# Tuning a minibinder against the ribonuclease P protein

The target was the protein component of bacterial ribonuclease P.

Target sequence: MLPKANRLQKEKEFERIFNAGRWGGGAFISLKYAKNEDGGRAKIGFMVGSKVAKSAVKRNAVKRKMREVVRLLNKKGKILGGLDIIFIAKPEILGKTYHEIEEDIKFALHKAKILK

Starting minibinder: NNEEEAEDAAEEAAGGFSFNRLLARIVAGYVTRVEARIGGRISLATLEYWLEDVEKFLEHLSESPRNAELRRRARVTRRRLRRRIRALQ

A model of the two together, with the target as the first chain:
């Protein structure tokens, strides 16, 4: 589980990032990210919409995998501060292994110059 | 269909928020702001930023019938943006 200080939770926080941020991504995830106002720790959120799966159980399973990948990267100090980040699953993520998700997240973060 | 609406309502009743409803609201506001400004003097860089956002919003926006008009507006806006960008190149 991500530390509380690293969690995006409120709808208005997500809204700000969607309106002001930049897009990035990989093969089966998208990123939306923006500078945070105080230059502090990255706040991170995860979204899996109905286009990915109709089943809430399946959407939550995907979300848990993405969270765990990012939690470990954050624990290792690999995520640059000063930015808030939303990870958004694409339909192509269904059936991907934890390792495949890890590699795509690392690719997307590296391309966006967020991965240390 | 009503299945997506029921799922959204259940998420909100549990104290969270629906990604589908949040994104639809964001896209509606965004498209409205672009529609209001696209006829004016806008830099190529801004047009390209708007186009990327609109394209990504369409990629993630639910295809529920409740979003049909919003998706139509977004597609029209995407076409207008593409046209403006071609004219500046």
């Amino acid at each position: 589980m991500l530390p509380k200080a690293n969690r995006l939770q409120k709808e208005k926080e997500f809204e700000r990032i969607f309106n002001a941020g930049r897009w990035g991504g990989g093969a089966f995830i998208s990123l939306k990210y923006a500078k945070n106002e105080d230059g502090g720790r990255a706040k991170i959120g995860f979204m899996v919409g109905s286009k990915v799966a109709k089943s809430a159980v399946k959407r939550n399973a995907v979300k848990r995998k993405m969270r765990e990948v990012v939690r470990l990267l954050n624990k290792k100090g690999k995520i640059l501060g000063g930015l808030d980040i939303i990870f958004i699953a694409k339909p192509e993520i269904l059936g991907k292994t934890y390792h495949e998700i890890e590699e795509d997240i690392k690719f997307a973060l590296h391309k966006a110059k967020i991965l240390k | 269909n009503n299945e997506e609406e029921a799922e959204d309502a259940a998420e909100e009743a549990a104290g969270g928020f629906s990604f589908n409803r949040l994104l639809a609201r964001i896209v509606a506001g965004y498209v409205t702001r672009v529609e209001a400004r696209i006829g004016g003097r806008i830099s190529l860089a801004t047009l390209e930023y708007w186009l990327e956002d609109v394209e990504k919003f369409l990629e993630h926006l639910s295809e529920s019938p409740r979003n049909a008009e919003l998706r139509r507006r977004a597609r029209v806006t995407r076409r207008r943006l593409r046209r403006r960008i071609r004219a500046l190149q």

All structures and binding changes here were computed, not measured.

## Around the target's W23

Round 1 made the binder mutations R25L, K56R and E63T, and as I read the prediction, they were a non-event for binding. On helix 2, L25 gave up salt bridges to target E11 and E15, while loop residue T63 lost one to target K51. On helix 3, R56 stayed against target W23 and added a hydrogen bond to the target's G24 backbone. The bridges were perhaps dispensable, or their loss was offset. The starting design remained the running best.

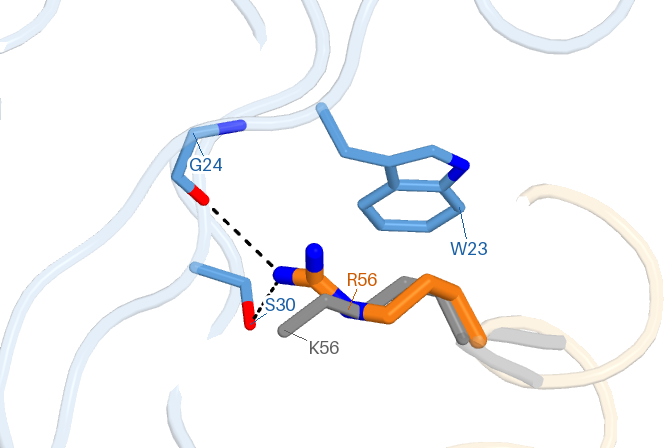
K56R, with the old side chain in gray, the new in orange and target W23, G24 and S30 in blue. Only one of the repeated predictions is pictured each time, with dashes for its possible hydrogen bonds; the discussion ignores those that don't recur across predictions.

Round 2's variant, E35R, I42R and D53N, was predicted to bind more tightly and became the running best. Neither arginine made lasting contact with the target. On helix 3, N53 kept the hydrogen bond to target W23 and replaced a salt bridge to target K32 with a hydrogen bond. Binder E11 also paired with target R59. These contacts did not clearly explain the gain.

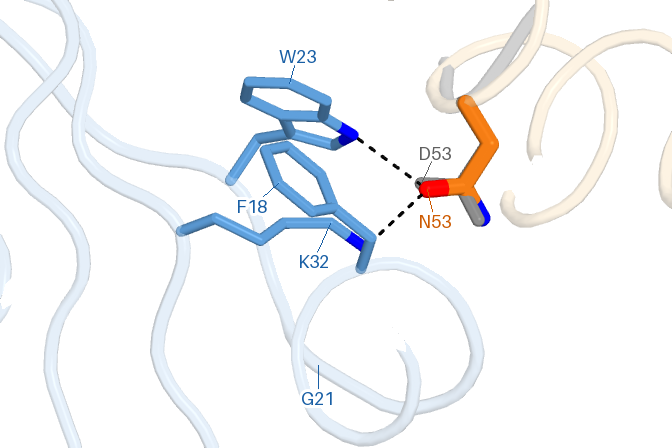
D53N beside target F18, G21, W23 and K32.

The computed verdict on round 3's E3Q, E11Q and K56M: affinity-neutral, so they were not kept. On helix 1, Q3 lost a glancing contact with target K54, and Q11 lost the bridge to target R59. M56 still lay against target W23 while removing a positive charge near target K90, which may have compensated.

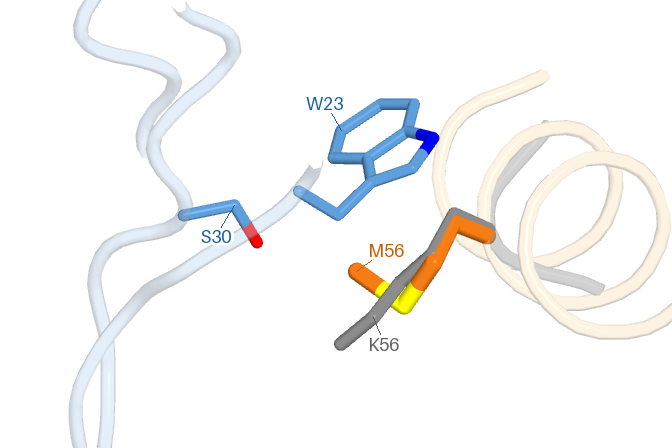
K56M beside target W23 and S30.

Once round 4 put N53V, E59K and E63D in the sequence, predicted affinity was far lower. Valine's side chain cannot hydrogen-bond, and V53 lost the bonds to target W23 and K32, a plausible cost. Binder K59 swapped a salt bridge with target K90 for one with target E92, while D63 still paired with target K51.

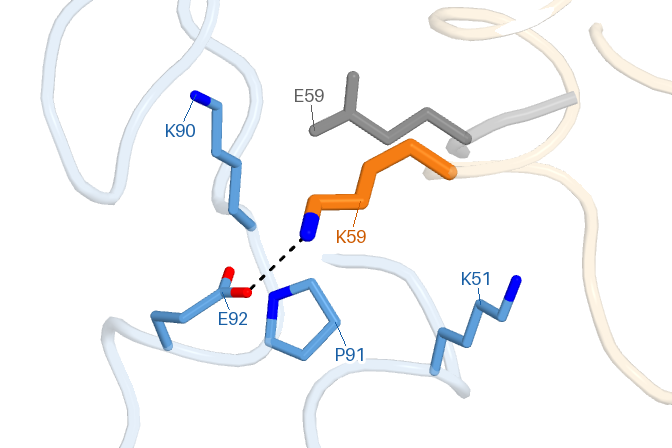
E59K among target K51, K90, P91 and E92.

## The patch at the target's F18 and M47, and its edges

Round 5's F19W, R25M and F57K were expected to weaken the complex greatly. Binder F19, on helix 2, had nestled against target F18, M47, G49 and I88; the bulkier tryptophan met F14, F46 and M47 instead. K57 left target W23 for F18 and brought a positive charge near target K32. M25 lost its salt bridges, but round 1 had tolerated that, making the other mutations likelier culprits.

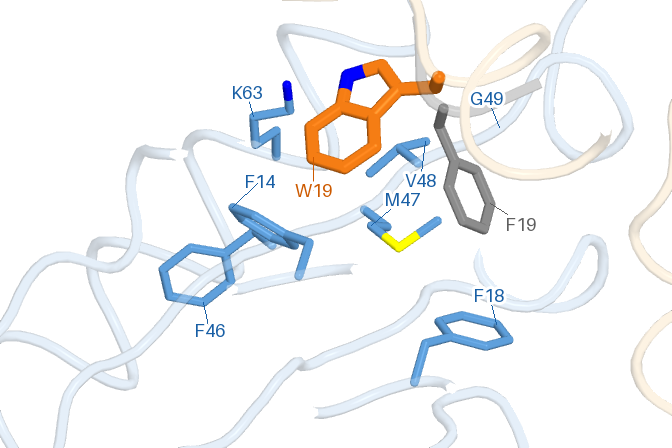
F19W among target F14, F18, F46, M47, V48, G49 and K63.

Round 6 concerned F17I, E63G and R78I: modelled binding improved, giving a new running best. Loop residue I17 covered target E11, F14 and M47 just as phenylalanine had. G63 gave up the bridge to target K51, and I78, on helix 4, had no stable target contact. Elsewhere, binder E11 gained a bridge to target K63, and binder Y49 bonded to the target's N19 backbone. No single mutation could take the credit.

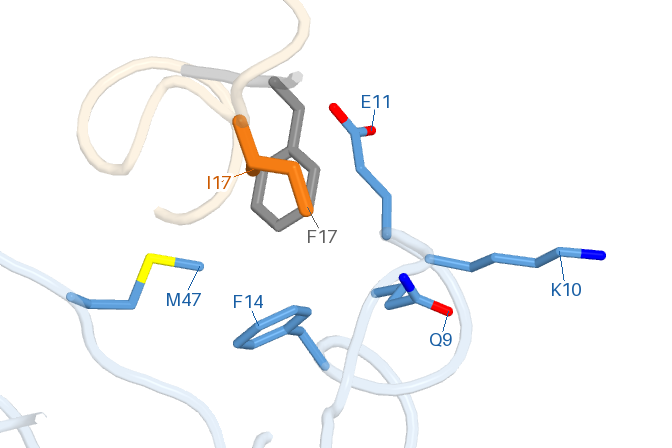
F17I beside target Q9, K10, E11, F14 and M47.

The way I see it, round 7's F57P, L58A and L61Y were a large predicted loss for binding. F57 had spanned target F18 and W23, whereas proline reached only W23 and may have distorted helix 3. A58, like leucine, only grazed target K51, and Y61 lost a backbone hydrogen bond to that lysine.

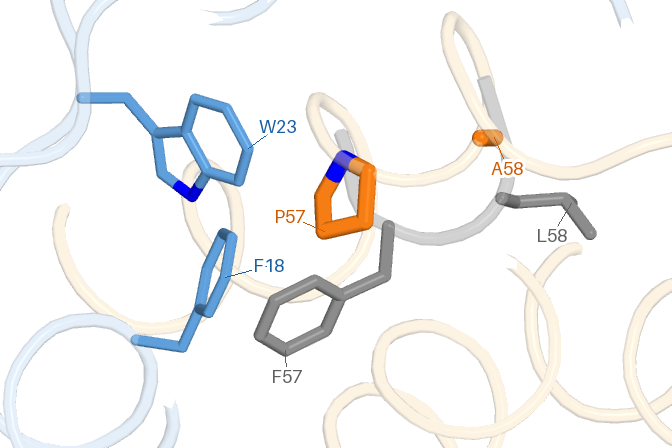
F57P and L58A with target F18 and W23.

The round 8 variant, E7D, R33K and E52P, was expected to bind far less tightly than the running best. D7 gained a salt bridge to target R59, but K33 lost arginine's hydrogen bond to target N19, and P52 hardly reached target W23. Proline lacks the backbone NH that a helix relies on, so helix 3 may again have suffered.

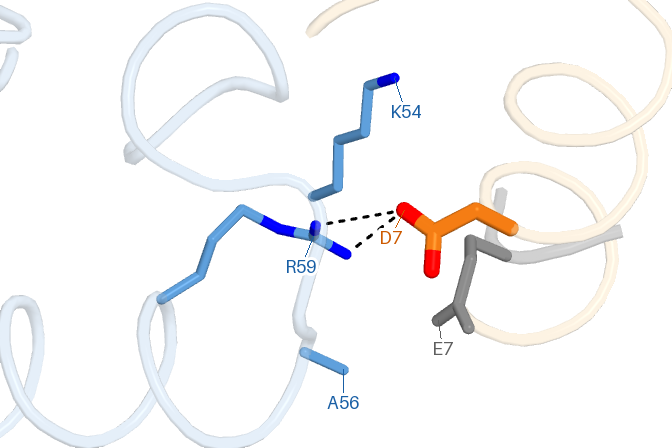
E7D near target K54, A56 and R59.

The prediction for round 9's E7M, F19Y and F57W: strongly affinity-reducing. F19 had touched target F18, M47, V48, G49 and I88, but tyrosine retained only M47, suggesting that its hydroxyl fitted this nonpolar pocket poorly. W57 kept target F18 and W23 and added K32, while M7 had no lasting target partner.

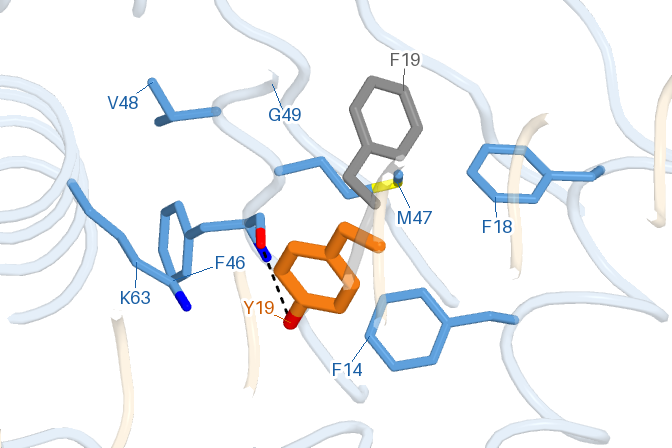
F19Y among target F14, F18, F46, M47, V48, G49 and K63.

## Near the target's S30 and N19

With round 10's N53D, H60F and G63D in place, computed affinity was about the same, and the running best stood. The aspartates restored bridges to target K32 and K51. On helix 3, F60 lost histidine's hydrogen bond to target S30 but rested against target W23, S30, I88 and K90. Broader ring contact may have made up for the missing bond.

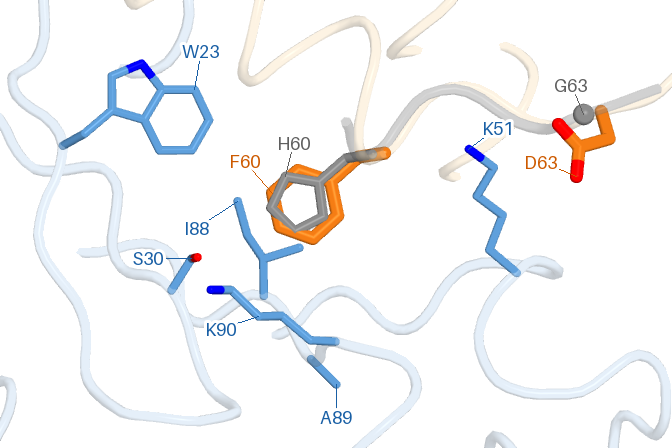
H60F and G63D with target W23, S30, K51, I88, A89 and K90.

Round 11 brought I26Y, K56Y and S62N, which were expected to weaken the complex. On helix 2, Y26 kept target E15 and F18 and added hydrogen bonds to N19. Y56 stayed on target W23, and N62 bonded to target S50. These gains did not explain the decline, though binder H60's lost contact with target W23 may have mattered.

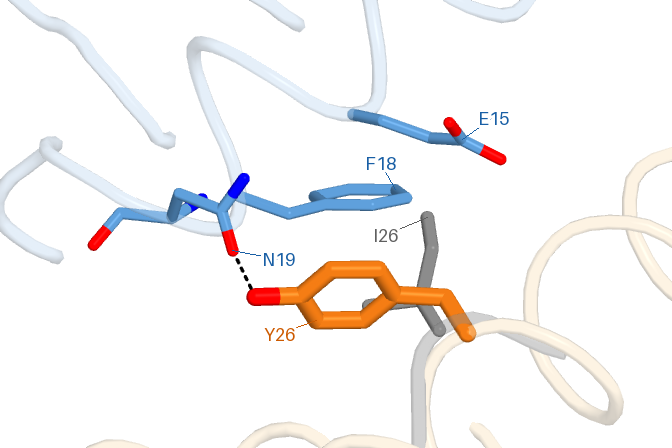
I26Y beside target E15, F18 and N19.

For E7M, L58A and H60N, the subject of round 12, predicted binding worsened. Binder positions 7 and 58 had only brushed the target. The clearer change was at N60, which lost histidine's snug fit against target W23 and I88 and its bond to S30. Together with round 10, this suggested that a ring was useful here.

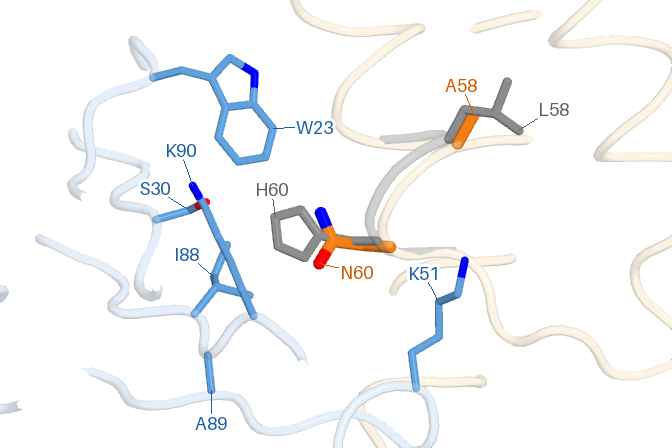
H60N and L58A with target W23, S30, K51, I88, A89 and K90.

## The target's V48 to K63 stretch and the helix around F14

I read round 13's F19E, N53S and E59N as a large loss for modelled binding. Binder E19 bonded to the target's V48 backbone and paired with target K63, but of its former packing partners only M47 remained. Those polar contacts probably could not repay the cost of putting a charge in a greasy pocket. S53 kept the bond to target W23 but not K32, and N59 preserved the backbone bond to target K51.

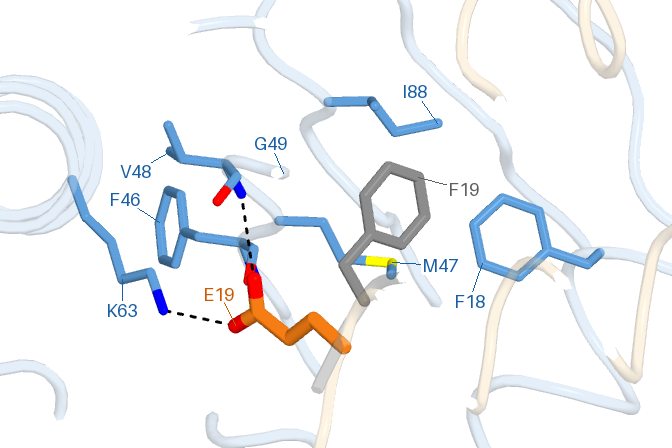
F19E among target F18, F46, M47, V48, G49, K63 and I88.

Round 14's variant, E11Y, N20H and K56V, was predicted to bind far less tightly than the running best. The binder shifted on the target, with Y11 trading bridges to target R59 and K63 for contacts with target M1, R7, Q9, I44 and R67. H20 lost asparagine's hydrogen bonds to target S50, while V56 stayed against target W23. The lost polar links may have held the binder in register.

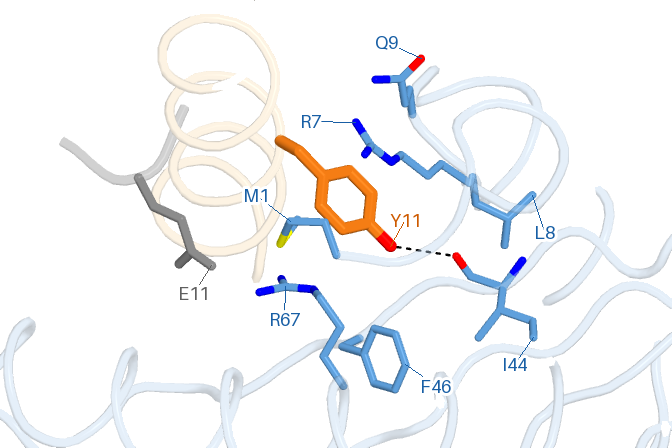
E11Y, with the old binder overlaid on the new pose, near target M1, R7, L8, Q9, I44, F46 and R67.

The computed verdict on round 15's E7A, R25F and N67Y: affinity-enhancing, and they were carried forward. A7 settled against target A56, which glutamate had only skimmed. Nearby, binder E3 gained contact with target K54 and S55, and binder E4 with target S50, as though alanine let helix 1 sit closer. F25 replaced arginine's salt bridges by leaning on target E15, and loop residue Y67 made no lasting target contact. Their separate contributions remained unknown.

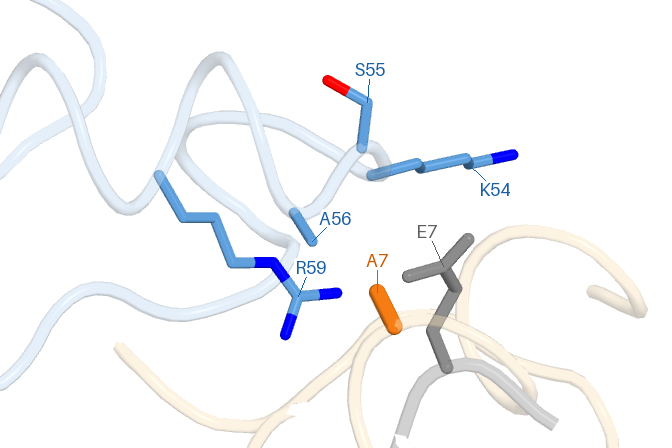
E7A beside target K54, S55, A56 and R59.

Once round 16 introduced D8A, L22N and E59Q, predicted affinity was much lower. A8 lost a salt bridge to target R59, and neighboring helix 1 contacts fell away. Polar N22 gave up leucine's hydrophobic contact with target F14. Either loss could have mattered, whereas Q59 kept the backbone bond to target K51.

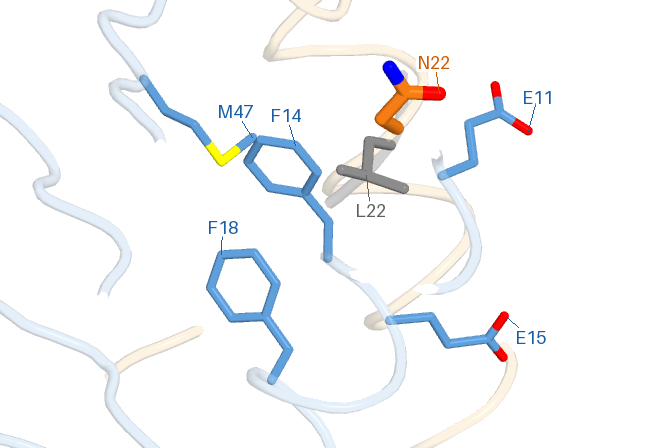
L22N near target E11, F14, E15, F18 and M47.

## The whole interface

The overall best design came from round 15 and carried E7A, F17I, R25F, E35R, I42R, D53N, E63G, N67Y and R78I. It was predicted to bind far better than the starting design, with a confidently modelled interface.

Its sequence: NNEEEAADAAEEAAGGISFNRLLAFIVAGYVTRVRARIGGRRSLATLEYWLENVEKFLEHLSGSPRYAELRRRARVTIRRLRRRIRALQ

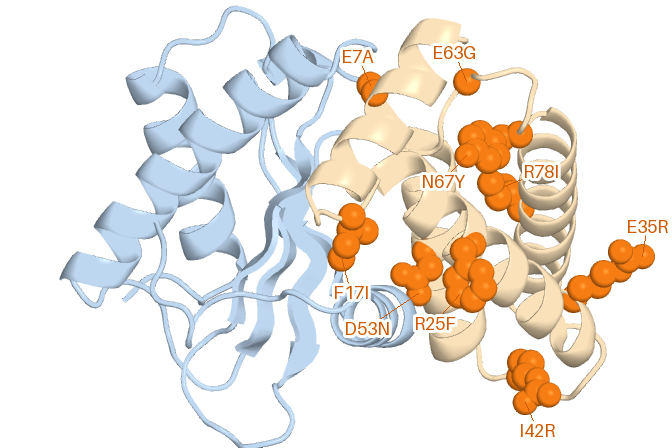
The final complex, with the target in pale blue, the binder in pale orange and side chains that differ from the start as orange spheres.

Because mutations came in groups, each position's preference is an inference. The predictions favored a hydrophobic center: binder F19 in the pocket around target M47, with binder I17, L22 and I26 covering target F14 and F18. On helix 3, they favored F57 spanning target F18 and W23, a ring at position 60, and asparagine or aspartate at 53 to engage target W23 and K32.

Around that center, they favored a small residue at binder position 7, acids at 8 and 11 facing target R59 and K63, and hydrogen bonds from binder N20 to target S50 and binder R33 to target N19. Salt bridges from binder positions 25 and 63 appeared expendable. The predictions argued against a larger or more polar residue at 19, proline in helix 3, and trading hydrophobic fit for extra polar contacts.